Q: What makes a better binder for this pair?
Target, an ATPase from an unclassified Autographiviridae phage, possibly one domain: MKPTLYIIRGLPGSGKSTLAAHIVSGYAERDLNAITVEAEQFFVSSNGHKETYSFDRRFLGAAHDECYGRTMRYLRSGYSVVVANTFSTQREVDRYLTGLERTGMNKTVDVQIIKCVGKFRSPHRVPSRAIEKMKDRWQDVPNEVTFNGDLA
Starting minibinder, 89 residues: MKSSNVNTKVFLPKKDGSEAKAYIQYNPNNGIFLIILKVKKDALIVLSVDPEKDIDLDEFKIFLSDEVLKKLKKFLKELGKELKKEFKK

This is the structural model for those sequences.
């Protein structure tokens, strides 16, 4: 069975992390390897008792580089990977597609691009002005599908 | 020009006697179906299939019988033919 790279894009509060978790749970129900990867995980710390989130803009580039690197390493190991970031621009998505092509994994890894458009509360407090900038620069990408979170 | 996706929902009997909802979306720009099968409250299986090629639903096999999978394949092939004809005009 070929690994799949899921690129989950959407604004903060659009249901990305929930969808990602549900996809990984679907793999777990089949005893198959899958993992979620997010740039925001770079800013999460645990002391064994609680997790803390400490965003630092100075390390945003490093967070995205680490997210990309982890994605490629897990895919090479045969995991399906669900990457859940805002992915507001086509360039951000293309980084991952180009990465698959350069490594030859475009022949062995399926790709699914999902745009989340749900309206939920964000787990991290993102200022309204940052969200409006994300909307202003938003670019749809080829072959994406829209997911609104309603599967009831 | 970009055409709107066509969406439908179907309910499929699982091997255990319960029912799974399948969310099926057709993209007229590339002719591909996206299928989302809700296998439990918090677990989804997501597949993309091209109805003009061999349709592989083996990821659903643990939850859906071969009979149900065969019927679903027929449904997707027939629907794909009808939708391709509709959007070609």

A: Begin with the site. Binder strands lie against the target's helix around His22 to Arg30, its strand residues Tyr6, Gln112 and Val145 to Phe147, and its C-terminal tail. All structures and outcomes here are model predictions, and experiments might show otherwise.

Q: The first trial changes the binder's Asn27 to Met and Ile62 to Leu. Is that worth synthesizing for tighter binding?

A: Likely yes: predicted binding improves, making this the baseline, the best design so far. Asn27 only grazes the target's Glu144, whereas Met lies against its Asn143 and Val145, plausibly burying more surface. Loop residue 62 meets the target's Arg30 either way.

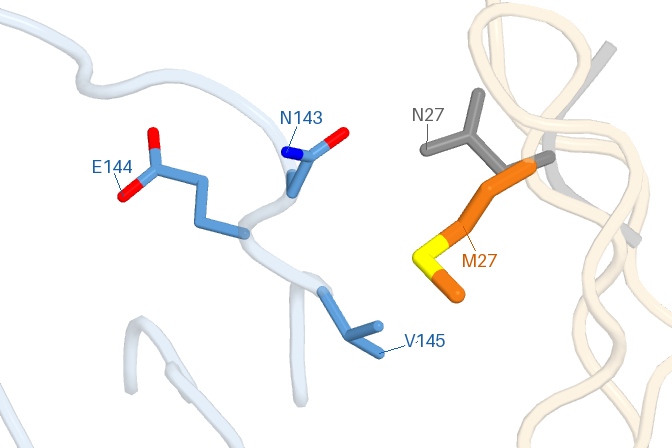
Asn27 to Met near target Asn143, Glu144 and Val145, with the old side chain gray, the new orange and target residues blue. Throughout, dashed lines are the polar contacts of just the one model drawn; only those that persist from model to model count as bonds in the text.

Q: If we swap Met27 to Asn, Asp42 to Lys and Ala43 to Val, does the binder hold on differently?

A: Yes, it is predicted to lose hold. Lys42 gains a salt bridge to the target's Glu29, but the binder shifts. Residue 43 moves from the target's Ser25 to His22, and binder Gln25 loses target Val145 and Thr146.

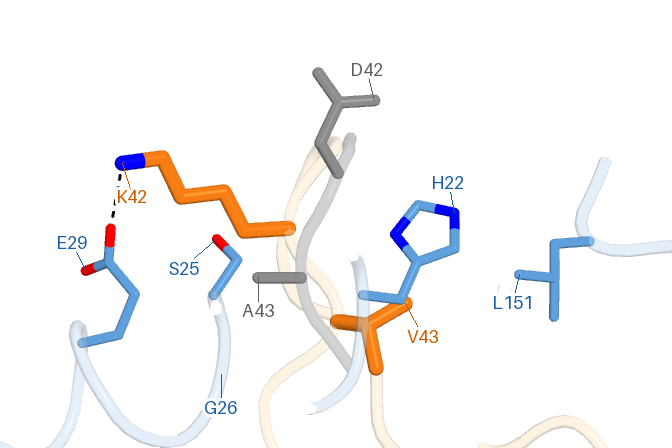
Ala43 to Val and Asp42 to Lys near target His22, Ser25 and Glu29.

Q: Do Asp42 to Gln, Ala43 to His and Leu44 to Ser make a weaker binder?

A: Yes, far weaker in the prediction, with no reliable placement. In the baseline, this stretch grips the target's helix at His22 and Ser25, partly through backbone hydrogen bonds. Rewriting it may spoil that close fit.

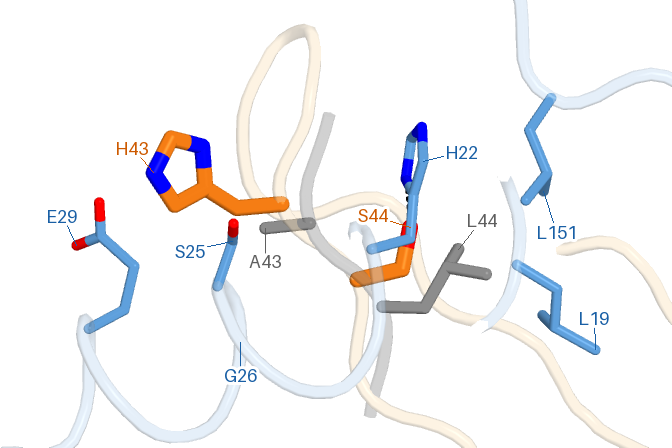
Leu44 to Ser and Ala43 to His near target His22, Ser25 and Leu151.

Q: How would Asn5 to Ser, Val10 to Lys, Gln25 to Ile and Glu59 to Asp change the interaction?

A: They are expected to strengthen it, and all four enter the baseline. Ile25 gives up glutamine's hydrogen bond to the target's Thr146 but offers its Val145 a fully nonpolar neighbour, a plausible gain. Asp59 keeps the salt bridge to target Arg30, while residues 5 and 10 make little or no contact.

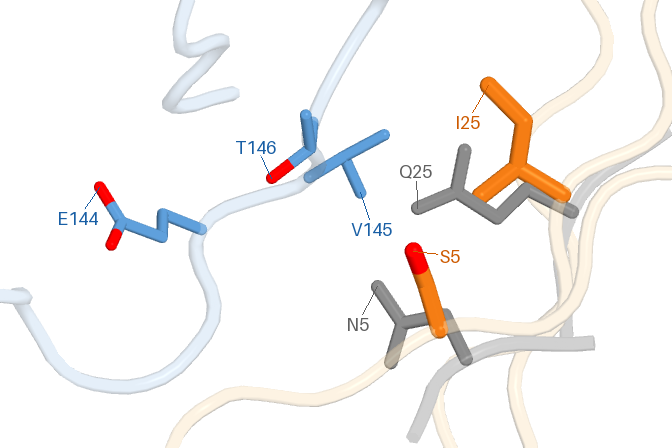
Gln25 to Ile and Asn5 to Ser near target Glu144, Val145 and Thr146.

Q: Is a variant with Asn7 to Gln, Leu44 to Tyr and Leu62 to Asp worth making?

A: No, it is predicted to bind worse. Tyr44 reaches beyond the target's His22 to Leu19, Phe147 and Leu151, and Gln7 hydrogen-bonds to its Asn148. But Asp62 nearly lets go of target Arg30, and binder Phe63 leaves target Glu29. Those losses may outweigh the gains.

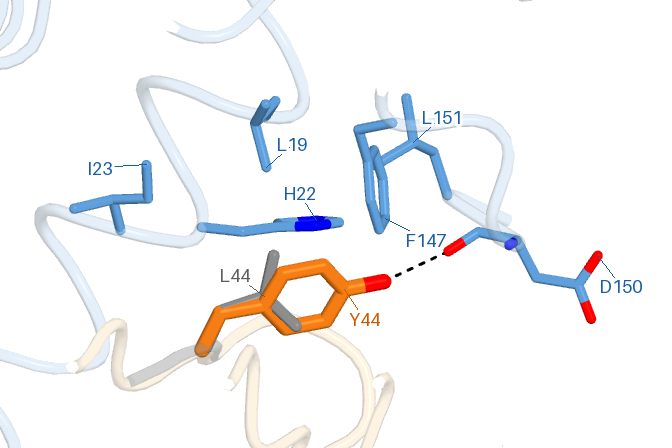
Leu44 to Tyr among target Leu19, His22, Phe147 and Leu151.

Q: With Tyr23 to Ala, Ile25 to Met, Lys40 to Phe and Ser48 to Met, does the hold change?

A: Yes, the modelled hold is far poorer, and the binder docks differently. Alanine cannot replace the ring covering the target's Phe147 and Gly149, and phenylalanine cannot form a salt bridge with its Glu29. Both methionines find new partners, apparently without compensating.

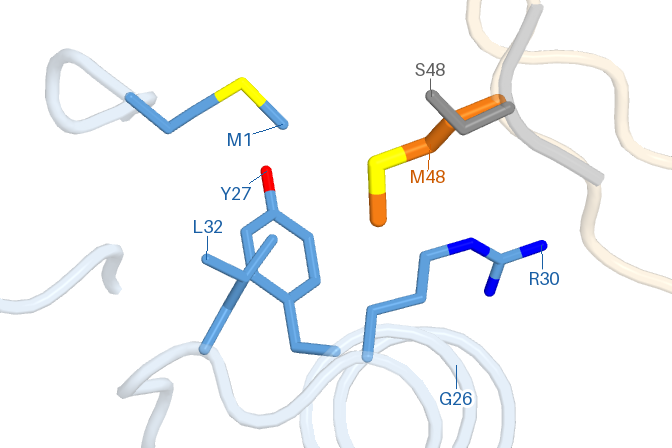
Ser48 to Met near target Tyr27, Arg30 and Leu32, with the old binder laid onto the new pose.

Q: Do Ile25 to Glu and Leu44 to Ser weaken binding?

A: Yes, by prediction. Ser44 keeps the backbone bond to the target's His22 and adds another hydrogen bond, while Glu25 still touches its Val145. The likely cost is placing polar groups, which shed water reluctantly, against greasy surfaces.

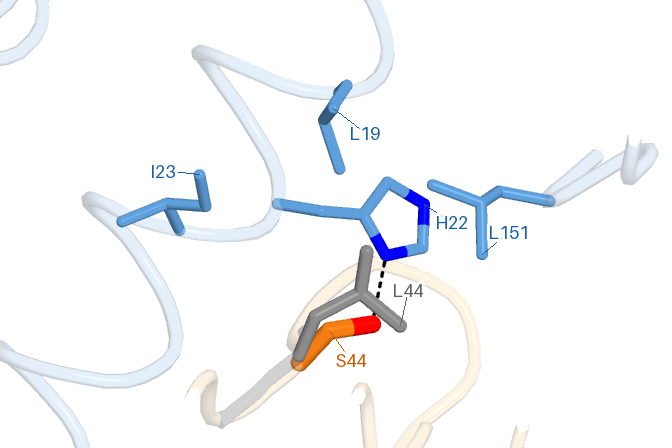
Leu44 to Ser near target Leu19, His22, Ile23 and Leu151.

Q: What would Asn7 to Gln, Lys21 to Met and Asn30 to Gln do to the interaction?

A: They are expected to leave it about the same, so the baseline stays. Gln30 gains a hydrogen bond to the target's Asn143, Gln7 still only skims its Thr146, and residue 21 loses a faint touch on its Asp150. These contacts appear peripheral.

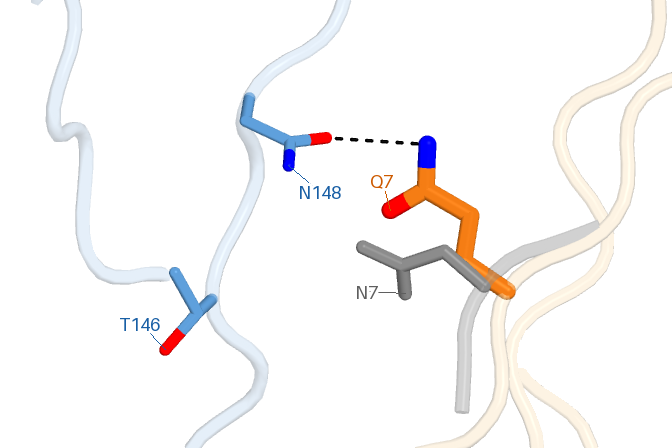
Asn7 to Gln near target Thr146 and Asn148.

Q: Would Lys40 to His, Ile45 to Trp and Leu62 to Glu be worth synthesizing?

A: No, predicted binding is far worse. Trp45 spreads from the target's Arg30 onto Gly26 and Glu29, but His40 trades the salt bridge with that glutamate for a hydrogen bond, and Glu62 loses the target. Weaker charge pairing and crowding against the helix could both contribute.

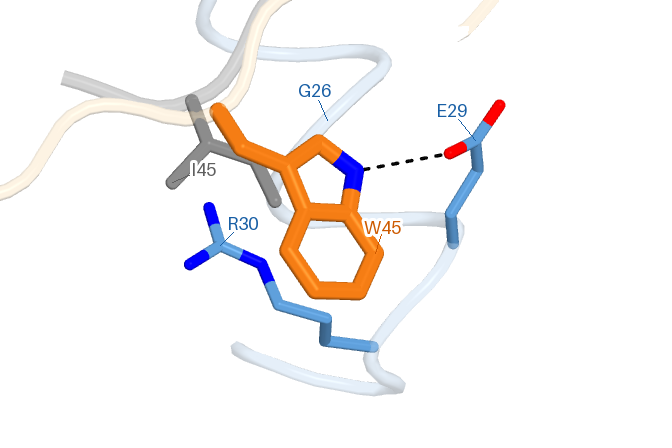
Ile45 to Trp against target Gly26, Glu29 and Arg30.

Q: If we swap Ser5 to His, Asn7 to Tyr, Ala43 to Leu and Asp59 to Trp, is the grip different?

A: Yes, the computed grip is much weaker. Leu43 extends past the target's Ser25 to Gly26 and Glu29, perhaps displacing binder Lys40, whose salt bridge disappears. Trp59 forfeits the one with target Arg30. His5's new bond to target Glu144 brings no rescue.

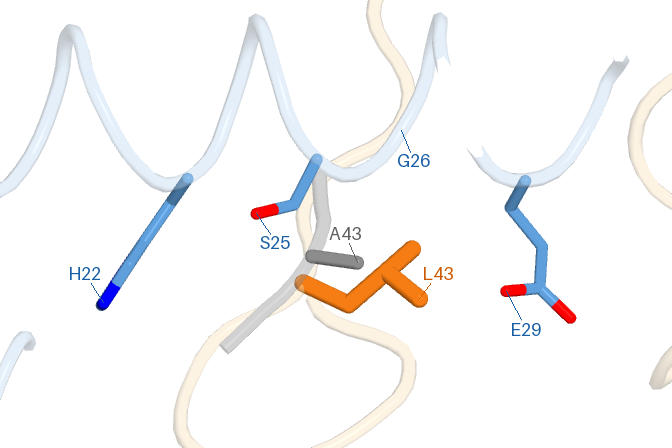
Ala43 to Leu beside target Ser25, Gly26 and Glu29.

Q: Do Ser3 to Pro, Pro28 to Ile, Ile45 to Val and Leu69 to Lys make it weaker?

A: Yes, it is predicted to be far weaker. Val45 still meets the target's Arg30 and the other three make no lasting contact, so their contacts don't explain it. The binder shifts, and its Tyr23 leaves target Phe147. A charge at helix position 69 might disturb the binder's own fold.

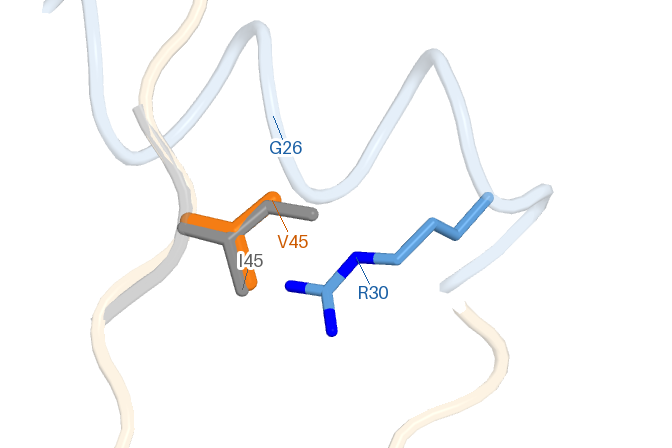
Ile45 to Val near target Gly26 and Arg30.

Q: How would Met27 to Asn, Leu44 to Val and Phe63 to Tyr affect the interaction?

A: They should strengthen it, according to the prediction, and become the baseline. Val44, whose branched shape suits a strand, keeps the target's His22 and adds its Ile23 and Leu151. Tyr63's hydroxyl offers a hydrogen bond to target Glu29, where phenylalanine only rested. Asn27 still touches target Val145, so methionine seems dispensable.

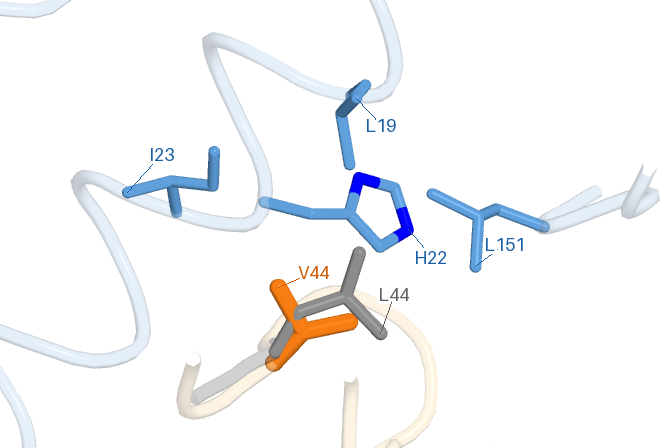
Leu44 to Val among target His22, Ile23 and Leu151.

Q: Are Ser5 to His, Val46 to Glu and Ser48 to Asn worth making together?

A: No, binding is expected to fall. Glu46 and Asn48 add hydrogen bonds to the target's Tyr6 and Gln112, and His5 trades one with its Thr146 for Glu144. Yet residue 46 sits against target Tyr6 and Ile23, where burying a charge probably costs more than it returns.

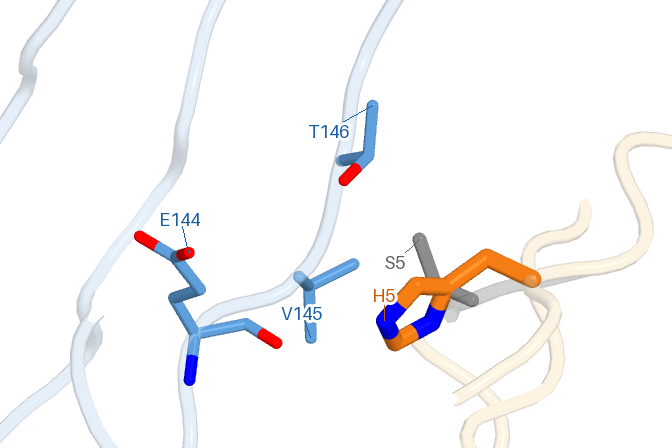
Ser5 to His near target Glu144, Val145 and Thr146.

Q: Does swapping Lys21 to Arg, Lys38 to Ile, Ala43 to Asp and Asp59 to Ile alter the hold?

A: Yes, the predicted hold drops sharply and the binder shifts. Ile38 cannot make lysine's hydrogen bond to the target's Leu151 backbone, and Asp43 leaves its Ser25, perhaps repelled by nearby Glu29. Ile59 settles against target Arg30, while Arg21 only brushes the tail.

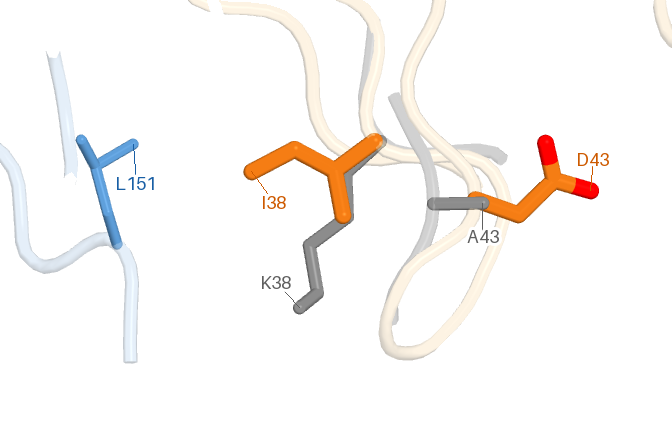
Ala43 to Asp and Lys38 to Ile with target Leu151, the old binder laid onto the new pose.

Q: Do Ala43 to Tyr and Val44 to Thr give a weaker binder?

A: Yes, a much weaker one as modelled. Threonine matches valine's shape, but it gains a hydrogen bond to the target's His22 while losing its nonpolar Ile23 and Leu151. Tyr43 stretches to target Glu29, and binder Lys40 no longer lies against that residue, again suggesting crowding.

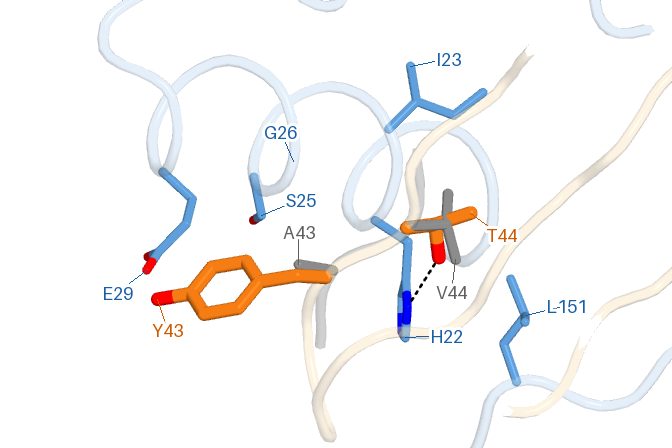
Val44 to Thr and Ala43 to Tyr near target His22, Ile23, Ser25 and Glu29.

Q: How would Ile25 to Met and Val44 to Ala change things?

A: Predicted binding stays about the same, and so does the baseline. Met25 covers the target's Val145 and Phe147 as isoleucine does. Ala44 loses target Ile23 and Leu151 but keeps the backbone bond to His22, so filling that space may matter less than keeping it nonpolar.

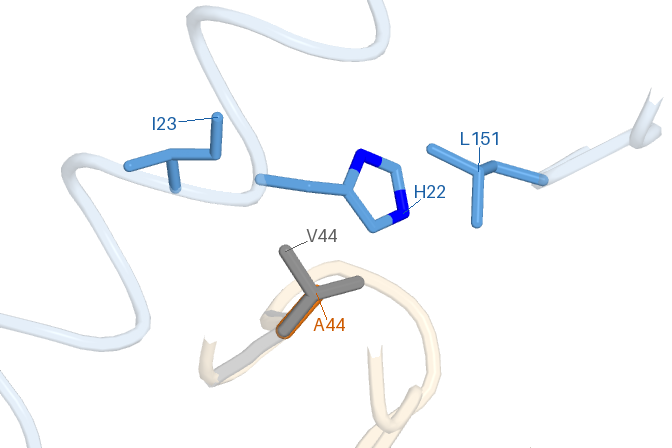
Val44 to Ala near target His22, Ile23 and Leu151.

Q: Is a variant with Lys38 to Trp, Lys41 to Leu, Asp59 to Val and Tyr63 to Asn worth synthesizing?

A: No, it is predicted to bind far worse, with no dependable pose. In the baseline, residues 38, 41 and 63 hydrogen-bond to the target's Leu151, His22 and Glu29, respectively. Disturbing them together may explain it.

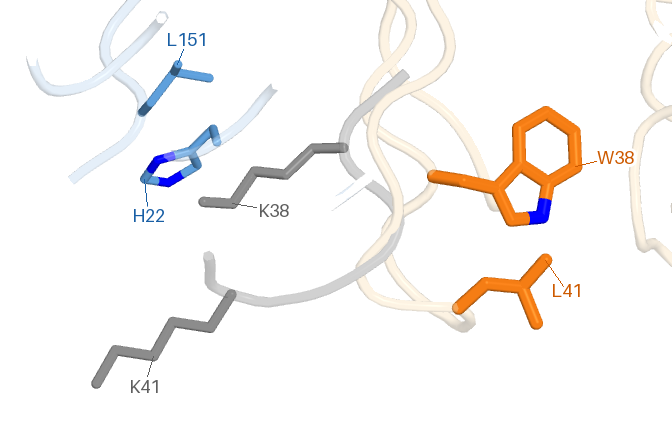
Lys38 to Trp and Lys41 to Leu near target His22 and Leu151, with the variant laid onto the earlier pose.

Q: Which design comes out best?

A: The baseline from the twelfth trial, predicted to bind far better than the start. It carries Ser5, Lys10, Ile25, Val44, Asp59, Leu62 and Tyr63, with Asn27 restored.
Its sequence: MKSSSVNTKKFLPKKDGSEAKAYIIYNPNNGIFLIILKVKKDAVIVLSVDPEKDIDLDDFKLYLSDEVLKKLKKFLKELGKELKKEFKK

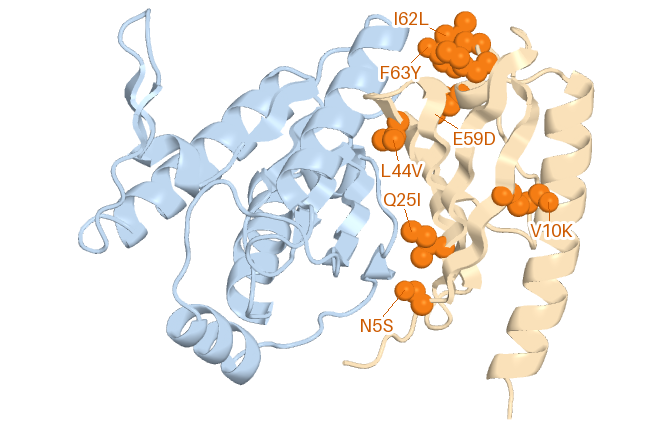
The final complex, target pale blue and binder pale orange, with side chains that differ from the start as orange spheres.

Q: What does this target want from a binder?

A: No replacement appears alone, so individual roles are inferences. The predictions favor nonpolar binder residues at 25, 34 and 36 over the target's Val145 and Phe147, with Tyr23 covering Phe147 and the tail. Along the target's helix, they favor alanine at binder position 43, a small nonpolar side chain at 44 with its backbone bonded to target His22, then Ile45 and Val46. Binder Lys40 and Tyr63 suit target Glu29, and binder Lys38 suits the tail's backbone.

The predictions argue against bulk at binder positions 43 and 45, polar replacements at 44 and 46, charge at 25, and giving up the salt bridge to target Glu29. Extra hydrogen bonds do not reliably improve predicted binding, especially when they put polar groups on nonpolar surface.